# Side-chain replacements in a nanobody designed against CpdA

The target is the 3',5'-cyclic adenosine monophosphate phosphodiesterase CpdA.

Target sequence: MIVLTDLHLLPEGGRIIGLDPFGRVAAAIAHINAHHPDAERVIVTGDLTHRGDAASYERVRELLGRLVVPCSIMLGNHDDRDAFFTAFPGAPRDRNGFAQHVTTVGGYRLVMLDTIKDRSPAGTLCDRRLAWLDEALADRAPAIVFMHHPPHPTGFAGMDAIALDNGDAFHALAARAGNVRLVVAGHVHRTISGVYNGLPFAVFKSPVHQQPMVLDAGDTSLSVDEPGAYGILLLGERGVTVHTDDFALTTAAATY

Starting nanobody, numbered sequentially along its chain: EVQLVESGGGVVQPGGSLRLSCAASGFTFSYYEMYWYRQAAGIERELIASISVFGVTVYVDSVKGRFTISRDNSENTMYLQMNSLRAEDTGLYYCTAAANDIFVQDPPNTRYWGQGTLVTVSS

All structures are predictions, and each outcome is computed from the modelled interface rather than measured.

## 1. N109Q

Replacing the binder's CDR3 residue N109 with glutamine is predicted to be tolerated. N109 hydrogen-bonds to target T103 and the backbone of target T104, whereas the longer Q109 keeps no consistent contact. These bonds therefore seem dispensable here. The starting design remains the reference, the best design so far on which each variant is built.

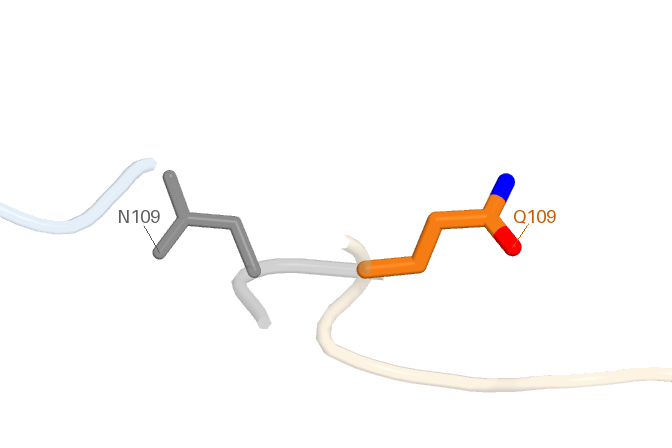
N109Q is shown with the old side chain gray and the new one orange, and no target residue (blue elsewhere) is near enough to draw. Only one of the repeated predictions is pictured each time, with dashes for its possible hydrogen bonds; the text follows the consensus of the predictions, so the two can differ.

## 2. S50D, D101T and F103H

Together, these replacements are predicted to be severely damaging. In the reference, binder D101 in CDR3 forms a salt bridge with target R41 and hydrogen-bonds to target C71, S72 and H101. Binder S50 (CDR2) and F103 (CDR3) only graze target V68 and G90, respectively. The variant cannot be placed reliably on the target. Losing the aspartate's charge may contribute, but its effect is not isolated.

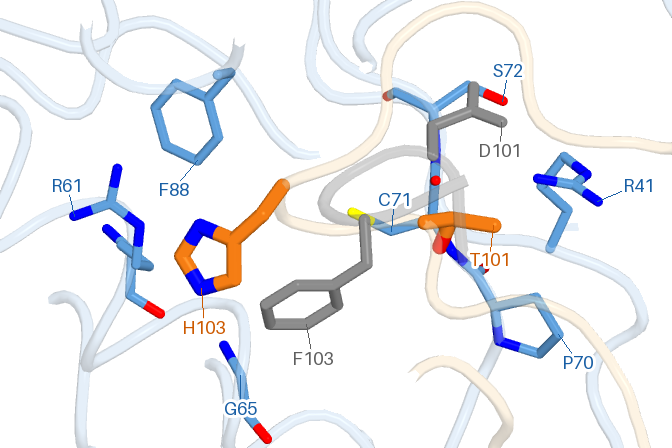
D101T and F103H are overlaid on the reference pose near target R41, R61, C71 and S72.

## 3. A98G, V104L and R111K

This CDR3 variant ranks far lower than the reference. Binder A98 rests against target P70, while binder V104 and R111 lightly contact target G90 and A39. No dependable complex emerges afterwards. Glycine may loosen the loop, although any of the three replacements could be responsible.

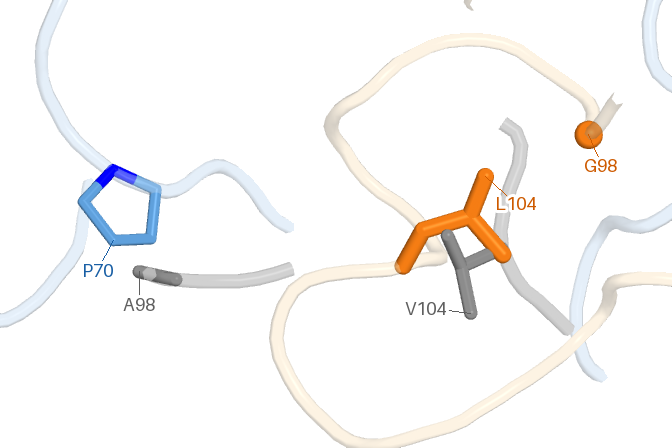
V104L and A98G appear with target P70.

## 4. Y35W

The CDR1 replacement Y35W is predicted to be harmless. Both aromatic residues hydrogen-bond to the backbone of target V68, and packing shifts from target V68 to P70. The exchange appears roughly even and is not carried forward.

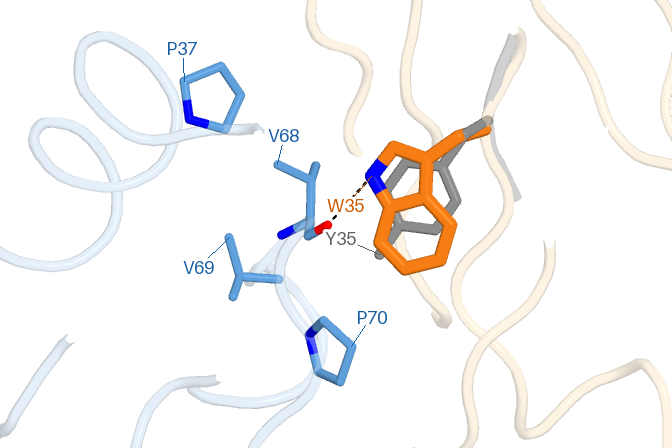
Y35W is drawn with target P37, V68, V69 and P70.

## 5. Y35W, A99L and Q105S

When Y35W is combined with A99L and Q105S in CDR3, the modelled interface deteriorates. Binder A99 originally brushes target R41 and P70, and binder Q105 shares a backbone hydrogen bond with target G90. The variant's placement is uncertain. Since Y35W alone is tolerated, the cost probably comes from the CDR3 replacements or the combination.

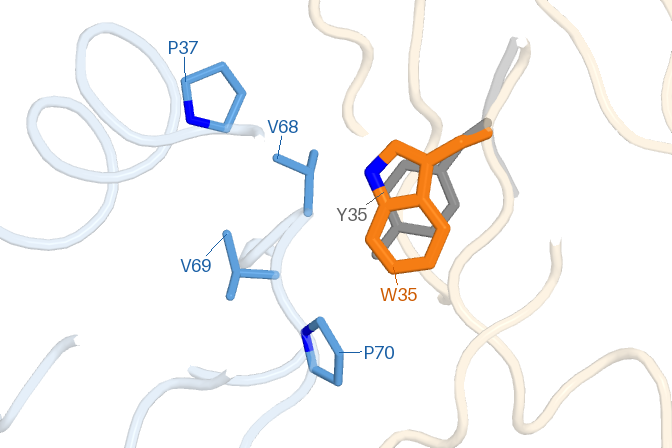
Y35W in this combination is shown beside target P37, V68, V69 and P70.

## 6. R111G

With R111G in CDR3, the modelled interaction gets weaker. The arginine makes only marginal contact with target A39, and the glycine variant has no well-defined position on the target. So small a contact does not explain the loss, which might instead involve loop shape.

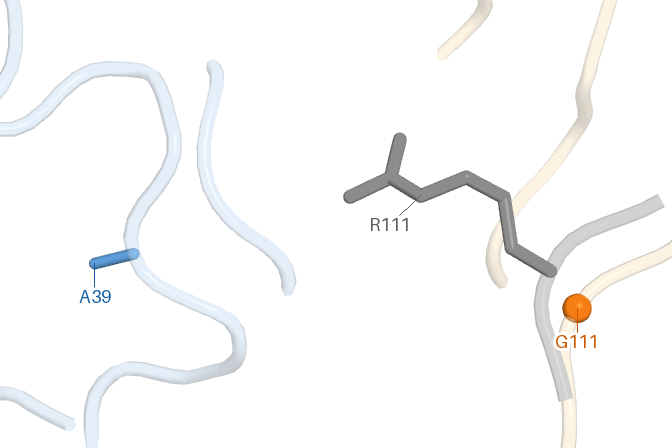
R111G appears next to target A39.

## 7. F103S

On its own, F103S is predicted to be very harmful. Binder F103 only skims target G90, yet serine here leaves no reliable model of the complex. The aromatic ring may support the CDR3 conformation in a way that target contacts do not reveal.

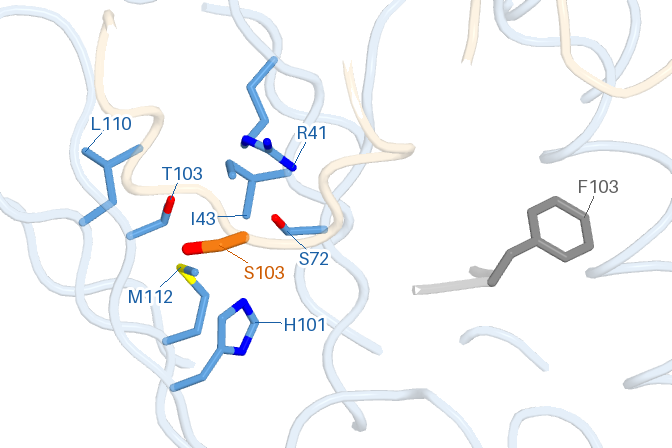
F103S is overlaid on the reference pose, with target residues including R41, S72, H101 and T103.

## 8. S52Y

The CDR2 variant S52Y ranks far lower. Binder S52 hydrogen-bonds to the backbone of target G65 and lies against target V68. With tyrosine, the binding geometry is unresolved, plausibly because a large ring cannot fit where serine approaches the target backbone so closely.

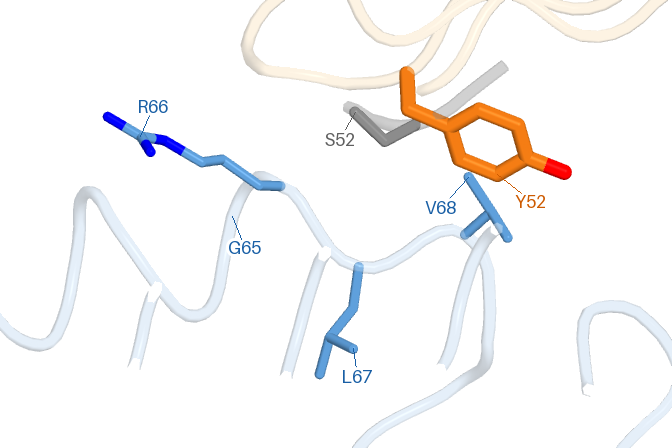
S52Y is shown with target G65, R66, L67 and V68.

## 9. E33W

The modelled interface deteriorates sharply with E33W in CDR1. Binder E33 sits at the edge of contact with target L67, V68 and P70, and the variant yields no trustworthy arrangement. Although this patch is nonpolar, tryptophan may be too bulky for the available space.

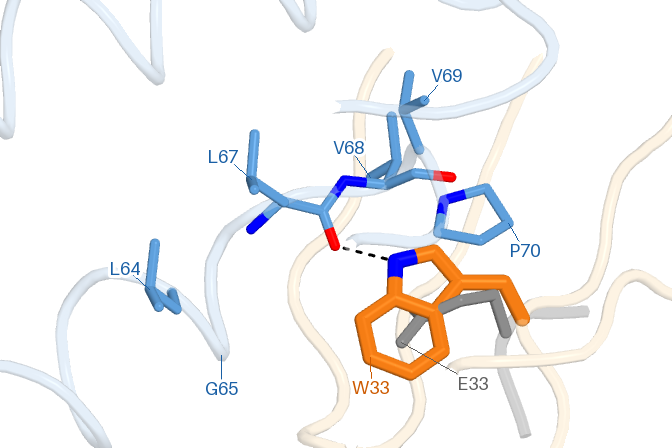
E33W is drawn beside target L64, G65 and L67 through P70.

## 10. F54D, I102L and F103Q

This combination is predicted to be damaging. In the reference, binder F54 (CDR2) lies across target helix residues R61, E62 and G65, and binder I102 (CDR3) nestles against target L64, C71 and F88. The new contacts cannot be assigned with confidence. Exchanging two aromatic rings for polar groups may cost packing, but the individual effects are not separable.

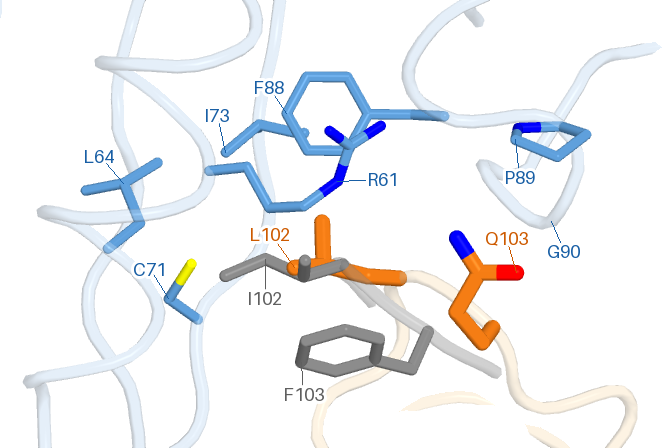
I102L and F103Q are overlaid on the reference pose near target L64, C71, F88 and G90.

## 11. Y35N, A98R and Q105Y

With these replacements, the modelled interaction gets much stronger, and the variant becomes the reference. Binder N35 gives up the tyrosine's hydrogen bond and scarcely reaches target V68. Binder R98 retains the contact with target P70 and adds a salt bridge to target E40 and a hydrogen bond to its backbone, despite approaching the like-charged target R41.

Binder Y105 keeps the backbone bond to target G90, lies against target P92 and H101, and hydrogen-bonds to the backbone of target V102. Elsewhere, binder F103 gains contact with target G65 and binder N109 bonds to target R41, while binder D101 loses some contacts. The longer reach of both new CDR3 side chains may explain the gain, but no single replacement can be credited.

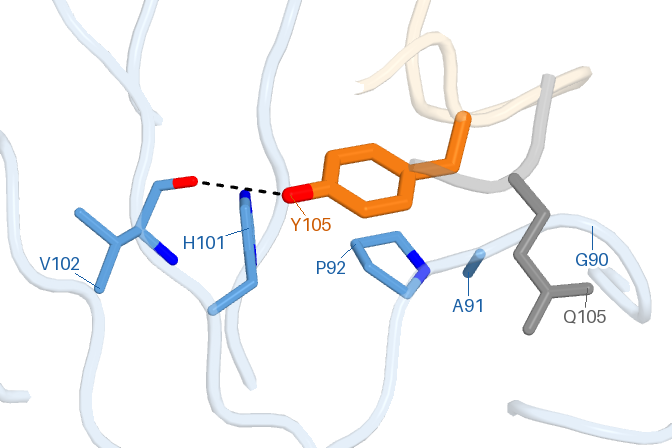
Q105Y is shown with target G90, A91, P92, H101 and V102.

## 12. S50F, I51V and F103A

This variant ranks far below the new reference. There, binder S50 contacts target V68, binder I51 grazes the same residue, and binder F103 rests on target R61 and G65. The variant has no clearly defined pose. Loss of the F103 ring fits the F103S result, although crowding by F50 in CDR2 could also contribute.

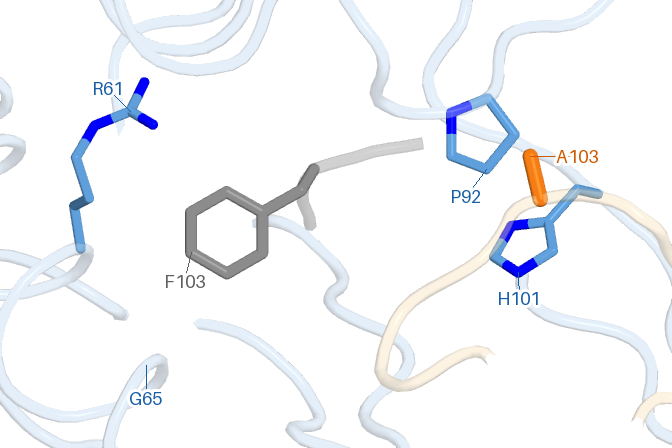
F103A is overlaid on the reference pose with target R61, G65, P92 and H101.

## 13. N109S

N109S leaves the ranking essentially unchanged and is not retained. Serine preserves the asparagine's hydrogen bonds to target R41 and T103, so a smaller polar group appears sufficient. Among other shifts, binder R98 loses both its salt bridge with target E40 and its proximity to target R41.

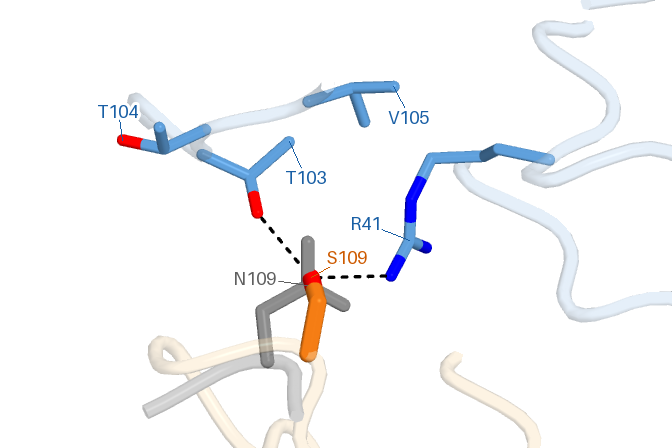
N109S appears with target R41, T103, T104 and V105.

## 14. P108N

P108N in CDR3 is predicted to be highly advantageous and is carried forward. The proline has no persistent target contact, and the asparagine only brushes target T104. However, neighboring binder P107 gains a backbone-to-backbone hydrogen bond with target T104, suggesting that removing the proline's constraint lets the loop settle differently.

Binder R98 also bonds to the backbone of target A39, and binder V53 contacts target G65. The gain comes despite losing the salt bridge from binder R98 to target E40 and the backbone bond from binder D101 to target C71.

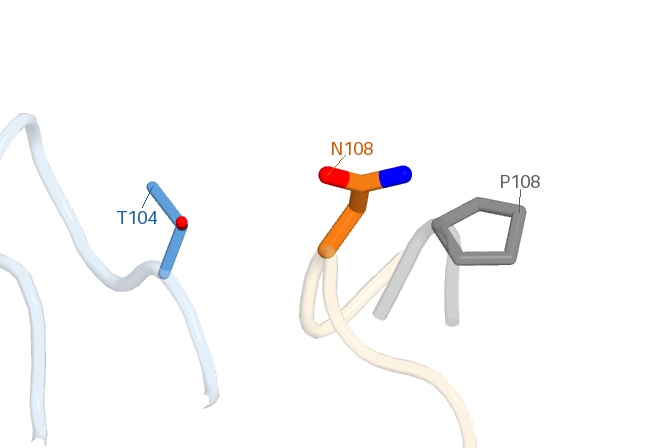
P108N is drawn beside target T104.

## 15. E33I

The modelled interface improves with E33I, which is retained. In the current pose, both glutamate and isoleucine lie against target V68, V69 and P70, while the variant loses a bond from binder N109 to the backbone of target E40. Isoleucine probably suits this nonpolar patch because it removes a charge without the bulk of the tryptophan tested in the starting design.

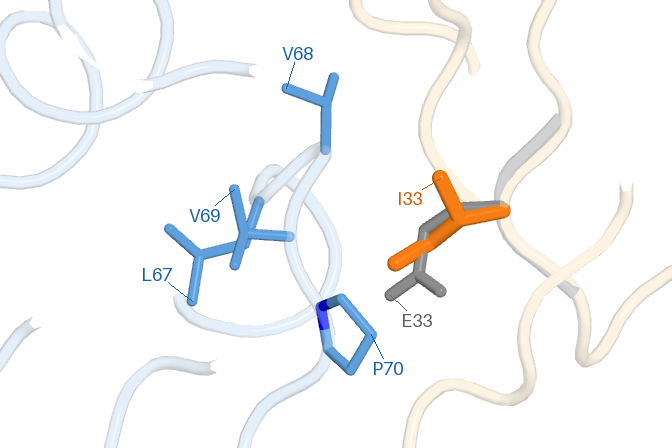
E33I is shown with target L67, V68, V69 and P70.

## Final design and target preferences

Variant 15 is the best overall and ranks far higher than the start, carrying E33I, Y35N, A98R, Q105Y and P108N.

Final sequence: EVQLVESGGGVVQPGGSLRLSCAASGFTFSYYIMNWYRQAAGIERELIASISVFGVTVYVDSVKGRFTISRDNSENTMYLQMNSLRAEDTGLYYCTARANDIFVYDPNNTRYWGQGTLVTVSS

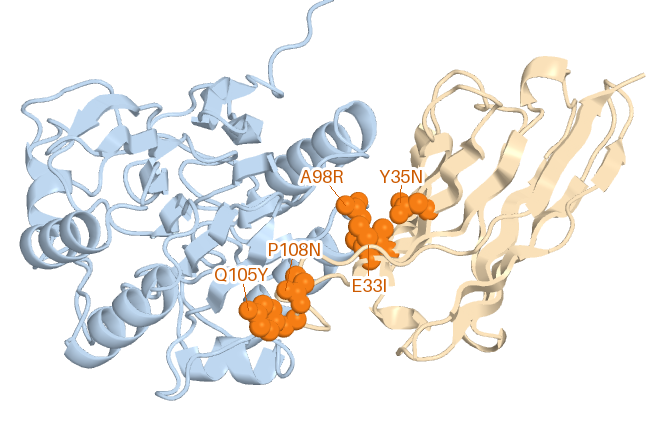
The final complex shows the target in pale blue and the binder in pale orange, with side chains that differ from the start as orange spheres.

The predictions favor a medium-sized nonpolar side chain at binder position 33 against target V68 to P70. Along the target helix spanning R61 to R66, the favored binder has a small hydrogen-bonding S52, aromatic F54 and F103, and aliphatic I102. Binder D101 supplies a negative charge opposite target R41. A long R98 reaching the target A39 backbone and an aromatic Y105 against target P92 and H101 are favored as a set with N35. Asparagine is preferred over proline at binder position 108, while position 109 tolerates the polar alternatives tested.

The predictions disfavor bulky aromatics at binder positions 33 and 52, loss of the F103 ring, and glycine at position 111, even where the original residue makes little direct contact with the target.